# A nanobody against a YwqK antitoxin, swap by swap

The surface this nanobody covers is a stretch of beta strands and adjoining loops, where tyrosines and aliphatic side chains lie among arginines and lysines. It belongs to a YwqK family antitoxin from an Actinomycetota toxin-antitoxin system.

Target sequence: MELIDLIPNSMSFRVITTIDVNDESEIPVGFTGRVKHHENGSVVYVAWYQDGQLHNPGKHHPAYRRFRPDGRLKYEMFYTHGLLHDPSDLVPAVRGYYADGTVHYEERYFGGRRNDAKDGTPAIRKWRLDGALRHELRYTQGRRVDAPDAKPRARTSSRPPASPTG

Starting nanobody: QLQLVESGGGLVQPGGSLRLSCEASGSGFRFGQTYWYRQAPGKQRELVAFITSQGITDYADSVKGRFTISRDNAKNTVYLQMNSLRPEDTAIYYCAKYDFVDPEWDDYWGKGTPVTVSS

The predicted pose of the binder on its target:
């Protein structure tokens, strides 16, 4: 068990247990608290759990953050009781970032399934580094809509990264 | 890069059972969710079931009670146990993982394993 961290003094008297792990199997069953996951001596992600399930520690605080080797945020995810889920109608469950911190993509979820927002915003939006919208993909209950429904292509078995960072 | 390979499909009579496997190799996304989809001829691809890295599962209404998704982390494999199969379950079944690292139009998909339920 790592040191217990306090939530900022303005809002809470709760004590948050933090543990450092090198593998997910080291997380105790039913764990509540914060996990810092290490690879090669660096924290690669931080995750928050309630009763053994990923769960946002606050309404607008994501349950999962993954970092680039230089410590900058790569992507973050919101979970409700172990399922990807938008924390509000305006905030996507998943947001990824380019190395300079600009938004790369957003993904919206309802109960673990990709789903368009109530206001009609597509479930997936991706931007180029210069900010131009590159792709929009629509989903209803995990099923892609408005997309070609041709038989799976050979490239569906392995998808190359689109605009690779390296 | 991540690769997914399905197996276990085949021809089966109504009421029969099959167990599909989705084995992942390459970079391991232990934290990611794994999905099973299916696509029947002339129809749109539909979500069948998913399982999270913590073992939480969910199912399409059409398969609840008949299909069970599970995982074996030691083998990097996700299974779909299909019982009480019906002709309408005939489809090509695909496993998928969504790409949160450097996404593109498509996520990671297997090539599919055909299942035919025929009386």
């Amino acid at each position: 068990m790592e040191l217990i961290d306090l939530i900022p003094n303005s809002m809470s008297f709760r004590v948050i247990t933090t543990i450092d792990v090198n593998d997910e199997s080291e997380i105790p069953v039913g764990f509540t608290g914060r996990v810092k996951h290490h690879e090669n001596g660096s924290v690669v992600y931080v995750a928050w759990y309630q009763d053994g399930q990923l769960h946002n520690p606050g309404k607008h605080h994501p349950a999962y953050r993954r970092f680039r080797p230089d410590g900058r945020l790569k992507y973050e995810m919101f979970y409700t009781h172990g399922l990807l889920h938008d924390p509000s109608d305006l905030v996507p469950a998943v947001r990824g970032y380019y190395a300079d911190g600009t938004v790369h993509y957003e993904e919206r979820y309802f109960g673990g399934r990709r789903n368009d927002a109530k206001d009609g915003t597509p479930a997936i939006r991706k931007w180029r580094l210069d900010g131009a919208l590159r792709h929009e993909l629509r989903y209803t209950q995990g099923r892609r809509v408005d997309a070609p429904d041709a038989k799976p292509r050979a490239r569906t078995s392995s998808r190359p990264p689109a605009s690779p960072t390296g | 890069q991540l690769q997914l390979v399905e197996s276990g499909g085949g021809l089966v009579q109504p009421g029969g059972s099959l167990r599909l496997s989705c084995e992942a190799s390459g970079s391991g996304f232990r934290f990611g969710q794994t999905y099973w989809y299916r696509q029947a001829p002339g129809k749109q691809r539909e979500l069948v079931a998913f399982i999270t890295s913590q073992g939480i599962t969910d199912y399409a209404d059409s398969v609840k009670g008949r299909f069970t998704i599970s995982r074996d982390n030691a083998k990097n494999t996700v299974y779909l146990q299909m019982n009480s199969l019906r002709p309408e379950d005939t489809a090509i079944y695909y496993c998928a993982k969504y790409d949160f690292v450097d996404p593109e139009w498509d996520d990671y998909w297997g090539k599919g394993t055909p299942v035919t339920v025929s009386s």

All structures and binding outcomes here are computational estimates, and none has been measured. Each step applies a few swaps to the incumbent, the best design so far. Swapped residues always belong to the nanobody, whose binding loops are CDR1, CDR2 and CDR3. Numbering is sequential along each chain rather than by an antibody scheme.

## CDR2, CDR3 and the target's basic residues

Step 1 is p.Tyr59Leu + p.Val101Leu + p.Trp105Ile. The backbone of Tyr59 in CDR2 hydrogen-bonds to target Arg113. In CDR3, Val101 grazes target Lys74, Tyr75 and Tyr105, while Trp105 rests against and hydrogen-bonds to target His135.

The calculation disfavors this combination. The variant cannot be placed reliably, so its contacts are unknown, though isoleucine lacks tryptophan's broad ring and side-chain hydrogen-bond donor.

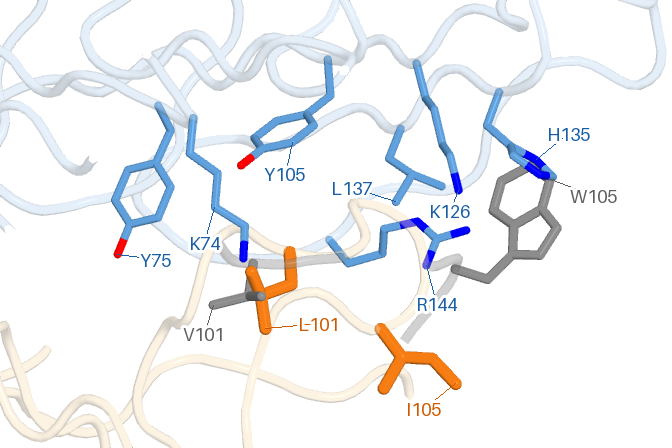
The p.Val101Leu + p.Trp105Ile swaps, with old side chains gray, new ones orange, and target residues including Lys74, Tyr75 and His135 blue. Each close-up shows one of several predicted models, with close polar atoms joined by dashes; the text counts only contacts that most of the models share.

Step 2 makes p.Asp58Tyr + p.Val101Asp. Asp58 in CDR2 forms a salt bridge with target Arg113, and Val101 has only its glancing contacts.

This pair is favored by the calculation and becomes the incumbent. In a shifted pose, Tyr58 lies against target Arg113. Asp101 forms salt bridges with target Arg66 and Lys74, bonds to that lysine through its backbone, and both touches and hydrogen-bonds to target Tyr75. A carboxylate probably suits this basic patch better than valine, although the two swaps share the credit.

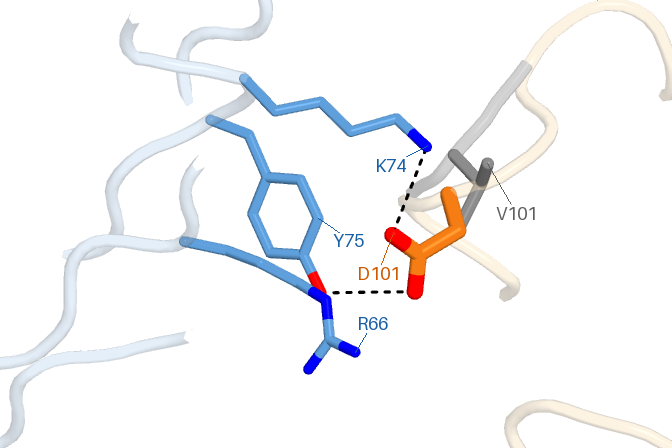
The p.Val101Asp swap beside target Arg66, Lys74 and Tyr75.

## CDR1 and the other loop contacts

Step 3 combines p.Phe31Trp + p.Gln54Tyr + p.Asp101Tyr. Phe31 in CDR1 nestles against target Leu54, Tyr64 and Met77. Gln54 in CDR2 touches target Gln53 and hydrogen-bonds to the target backbone at Gly52 and Leu54. Asp101 holds the basic patch.

The result is strongly disfavored, with no dependable pose. Losing the carboxylate is a plausible cause, as is crowding from the larger rings.

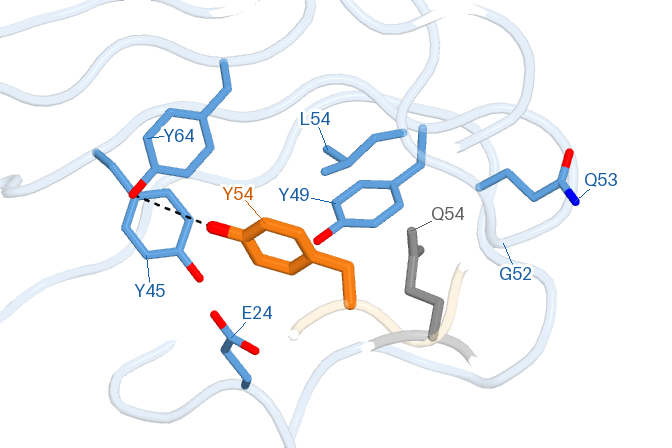
The p.Gln54Tyr swap with target Tyr49, Gly52, Gln53 and Leu54.

Step 4 tries p.Arg30Tyr + p.Ile56Leu + p.Pro103Val. Arg30 in CDR1 brushes target Glu24, and Ile56 in CDR2 sits on target Gly82 and Leu83. Pro103 in CDR3 meets target His104 and Tyr105, with a backbone hydrogen bond to target Lys126.

The calculation disfavors the set. Tyr30 leans on target Glu24 and Leu56 adds target Gln53, but Val103 keeps proline's packing without its backbone bond. Proline may hold the loop in a shape that presents that bond.

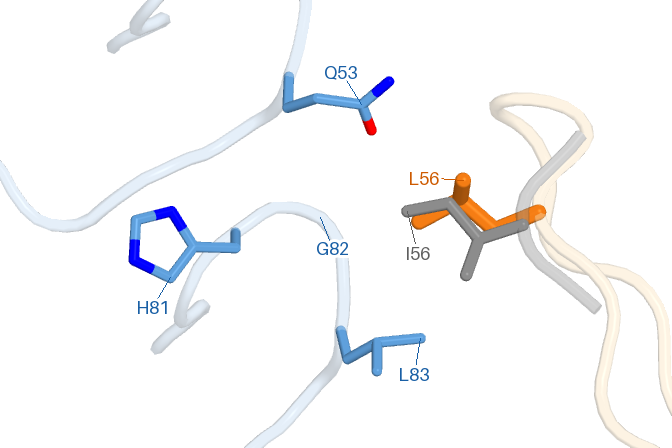
The p.Ile56Leu swap among target Gln53, His81, Gly82 and Leu83.

## The base of CDR3

Step 5 brings p.Gly32Ser + p.Tyr98Thr + p.Asp106Leu. Tyr98, early in CDR3, rests against target Arg114. Neither Gly32 in CDR1 nor Asp106 in CDR3 has a lasting target contact.

This variant is heavily disfavored by the calculation, and its placement is uncertain. Threonine may be too short to replace tyrosine, or the other swaps may disturb loop shape.

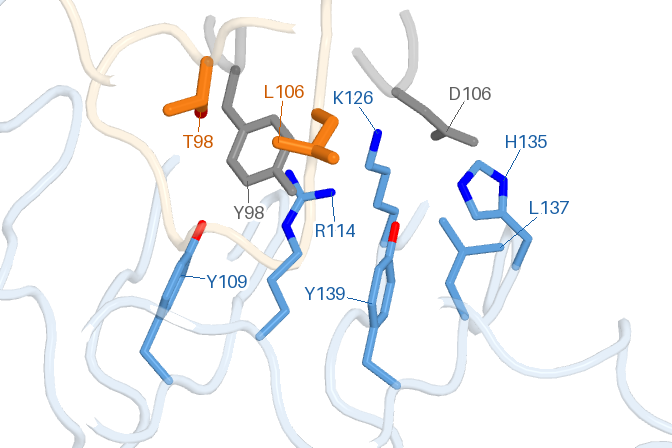
The p.Asp106Leu + p.Tyr98Thr swaps laid onto the earlier pose, with target Tyr109, Arg114, Lys126 and His135.

Step 6 is p.Gln33Ala + p.Ile56Lys + p.Tyr98Asn. Gln33 in CDR1 hydrogen-bonds to the backbone of target Gly112, Ile56 covers target Gly82 and Leu83, and Tyr98 meets target Arg114.

These swaps are disfavored. The pose moves, Ala33 loses the bond, and Asn98 only skims target Tyr109 and Arg114. Lys56 touches target Leu83 and bonds to the backbone of target His81, apparently too little compensation.

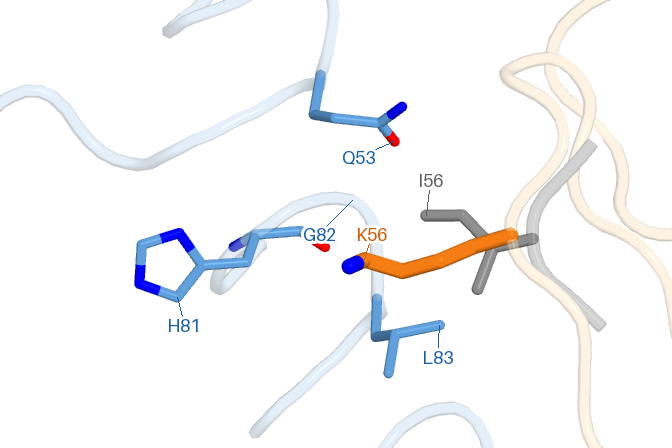
The p.Ile56Lys swap near target His81, Gly82 and Leu83.

## The hydrophobic face around target Met77

Step 7 makes p.Tyr58Asp + p.Phe100Leu + p.Asp107Ser. Tyr58 lies on target Arg113. In CDR3, Phe100 spreads across target Tyr75, Met77, Leu84, Val94, Tyr105 and Glu107, its backbone bonding to target Tyr105, while Asp107 pairs with target Arg114.

The calculation strongly disfavors the change and yields no trustworthy pose. Removing two contacting rings and a salt bridge together leaves several possible causes.

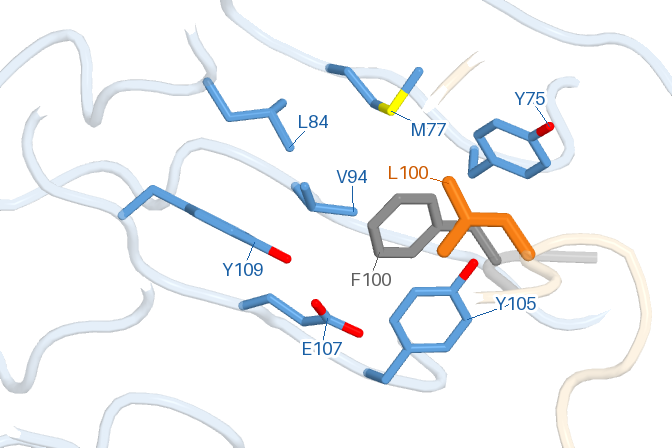
The p.Phe100Leu swap with target Tyr75, Met77, Leu84 and Val94.

Step 8 pairs p.Gln54Phe + p.Phe100Ile. Gln54 bonds to the target backbone at Gly52 and Leu54, and Phe100 covers the hydrophobic face.

It is disfavored by a wide margin, again without a reliable pose. Phenylalanine cannot make glutamine's side-chain hydrogen bonds, and branched isoleucine may fit poorly where a flat ring lay.

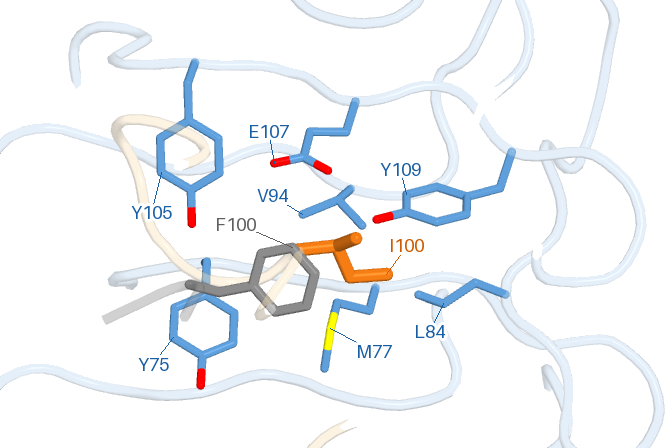
The p.Phe100Ile swap laid onto the earlier pose, with target Tyr75, Met77 and Tyr105.

Step 9 tries p.Phe31Leu + p.Glu104Gln. Phe31 contacts target Leu54, Tyr64 and Met77, while Glu104 in CDR3 just reaches target Arg134.

The calculation disfavors the pair. In a shifted pose, Leu31 trades target Leu54 for Tyr75, and the Gln104 backbone bonds to target Lys126. Nanobody Tyr98 gains bonds to target Glu107 and Lys126. However, nanobody Phe100 loses target Leu84 and Glu107, and nanobody Tyr35 loses its bond to target Gly112. Those losses may outweigh the gains.

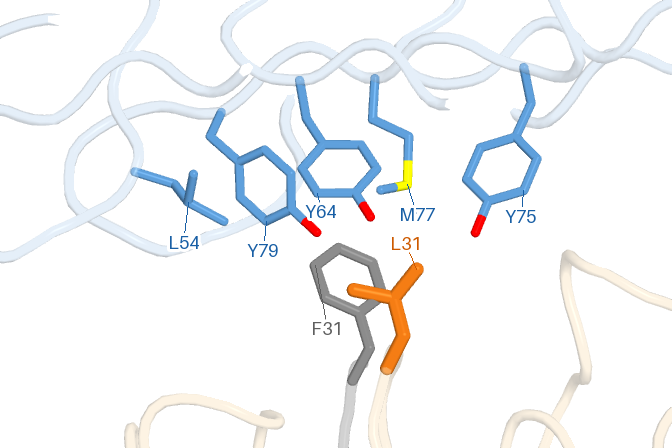
The p.Phe31Leu swap among target Leu54, Tyr64, Tyr75 and Met77.

Step 10 combines p.Tyr58Asn + p.Tyr98Met + p.Phe100Pro. The outgoing rings rest on target Arg113, target Arg114 and the hydrophobic face, respectively.

The trio is strongly favored by the calculation and carried forward. Asn58 hydrogen-bonds to target Arg113, and Met98 lightly touches the hydrophobic face. Pro100 retains target Tyr75 and Met77, plus the backbone bond to target Tyr105. As the pose shifts, nanobody Phe29 settles onto target Tyr64, Tyr75 and Met77, perhaps compensating for the missing ring. Salt bridges to target Arg66 and Arg114 disappear, however, and the contacts do not fully explain so large a gain.

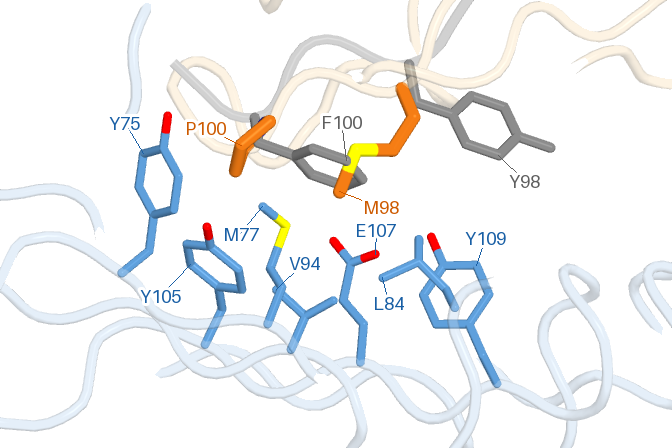
The p.Phe100Pro + p.Tyr98Met swaps with target Tyr75, Met77, Leu84 and Tyr109.

## The CDR3 tip and the CDR2 flank

Step 11 is p.Gln33Ala + p.Pro103Asp + p.Glu104Asp. Gln33 bonds to target Gly112, Pro103 touches target Tyr105 and bonds through its backbone to target Lys126, and Glu104 now forms a salt bridge with target Arg134.

The calculation heavily disfavors this variant. All those contacts go. Asp103 pairs with target Lys74, while nanobody Asp101 switches from that lysine to target Arg66. The added charge seems to reshuffle partners at the expense of the loop's fit.

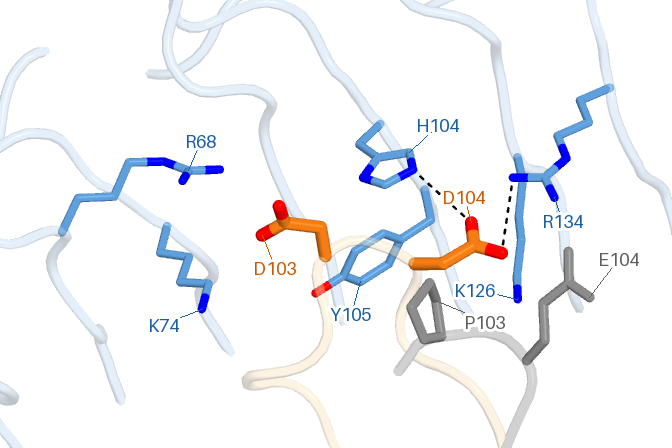
The p.Pro103Asp + p.Glu104Asp swaps, with the old binder laid onto the new pose near target Lys74, Lys126 and Arg134.

Step 12 makes p.Ile56Arg + p.Asn58Tyr + p.Pro100Phe. Ile56 sits on target Gly82 and Leu83, Asn58 bonds to target Arg113, and Pro100 touches target Tyr75 and Met77.

Favored by the calculation, this becomes the incumbent. Arg56 keeps target Leu83 and bonds to the backbone of target His81, while Tyr58 both rests on and hydrogen-bonds to target Arg113. The pose shifts and nanobody Phe29 withdraws, but Phe100 extends to target Leu84, Val94, Glu107 and Tyr109. With both rings restored, only Arg56 and Met98 distinguish this design from step 2's, so together they account for the predicted gain over it.

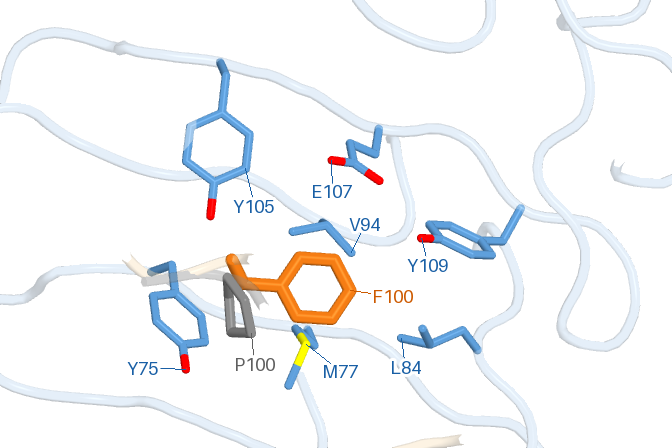
The p.Pro100Phe swap with target Met77, Leu84, Val94, Glu107 and Tyr109.

Step 13 tries p.Phe50Tyr + p.Phe100Tyr + p.Asp101Val. Phe50 in CDR2 contacts target Leu83 and Gly112, Phe100 covers the hydrophobic face, and Asp101 bridges target Arg66 and Lys74.

The set is strongly disfavored, and no pose is convincing. Valine cannot keep the salt bridges, and the added hydroxyls may be costly to bury.

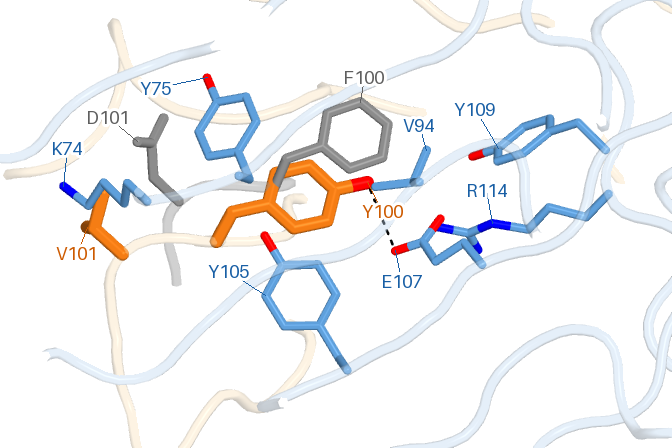
The p.Phe100Tyr + p.Asp101Val swaps with target Lys74, Tyr75, Val94 and Tyr105.

## CDR3 and the target's tail

Step 14 brings p.Met98Gln + p.Trp105Tyr + p.Tyr108Asp. Met98 lies against target Arg114. Along the target's C-terminal tail, nanobody Trp105 touches Arg159 and Pro160, and nanobody Tyr108 touches Arg155.

The calculation disfavors these swaps. In an altered pose, Gln98 hydrogen-bonds to target Tyr109 and the backbone of nanobody Tyr105 bonds to target Lys126. The tail contacts at both swapped positions vanish, as do hydrogen bonds from nanobody Tyr35, Tyr58 and Glu104. The new polar contacts probably cannot repay those losses.

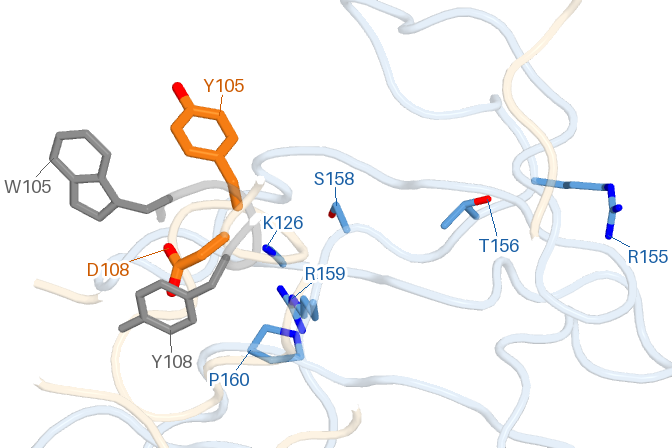
The p.Trp105Tyr + p.Tyr108Asp swaps with target Lys126, Arg155, Arg159 and Pro160.

Step 15 pairs p.Pro103Gly + p.Asp106His. Pro103 meets target His104 and Tyr105 and bonds to target Lys126, while Asp106 grazes target Arg153.

This change is disfavored by a large margin. Gly103 scarcely reaches target His104, and His106 finds no steady partner. The pose shifts, costing nanobody Tyr58 its hydrogen bond and Phe100 its contact with target Leu84. Glycine may loosen a loop that proline braces.

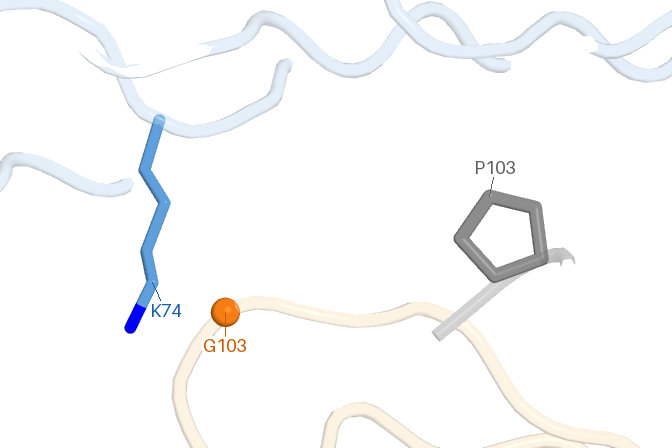
The p.Pro103Gly swap and target Lys74, with the old binder laid onto the new pose.

## The whole interface

The best design comes from step 12. It carries p.Ile56Arg + p.Asp58Tyr + p.Tyr98Met + p.Val101Asp, has a confidently predicted interface, and is strongly favored over the start.

Final nanobody: QLQLVESGGGLVQPGGSLRLSCEASGSGFRFGQTYWYRQAPGKQRELVAFITSQGRTYYADSVKGRFTISRDNAKNTVYLQMNSLRPEDTAIYYCAKMDFDDPEWDDYWGKGTPVTVSS

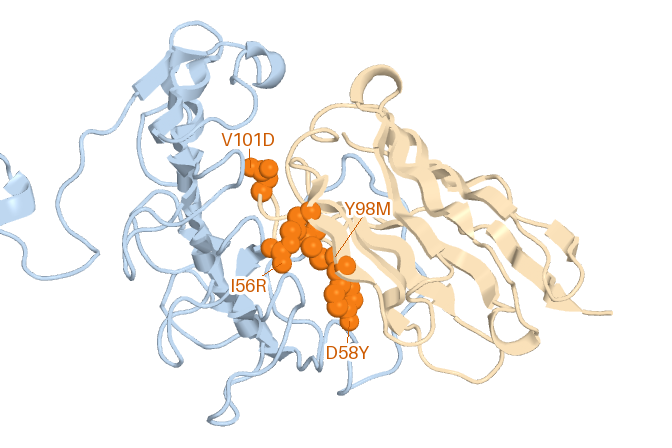
The final complex, with the target pale blue, the nanobody pale orange, and side chains that differ from the start as orange spheres.

Because swaps come in groups, preferences at single positions remain inferences. In CDR3, the predictions favor aspartate at 101 facing target Arg66 and Lys74, and proline at 103, where every replacement loses the backbone bond to target Lys126. Position 100 covers the hydrophobic face most broadly with phenylalanine, although proline also features in a favored design. Leucine, isoleucine and tyrosine appear there only in strongly disfavored ones. At 98, designs with methionine or tyrosine fare better than their variants carrying threonine, asparagine or glutamine.

Around that core, the predictions favor keeping the nanobody's Phe31 and Phe50 against nonpolar surface, along with Gln33 and Gln54. They also favor arginine at 56 reaching the target backbone, and a neutral hydrogen-bonding side chain at 58 beside target Arg113. They argue against hydrophobic residues at 101, replacing the proline at 103, and trading broad packing for scattered polar contacts.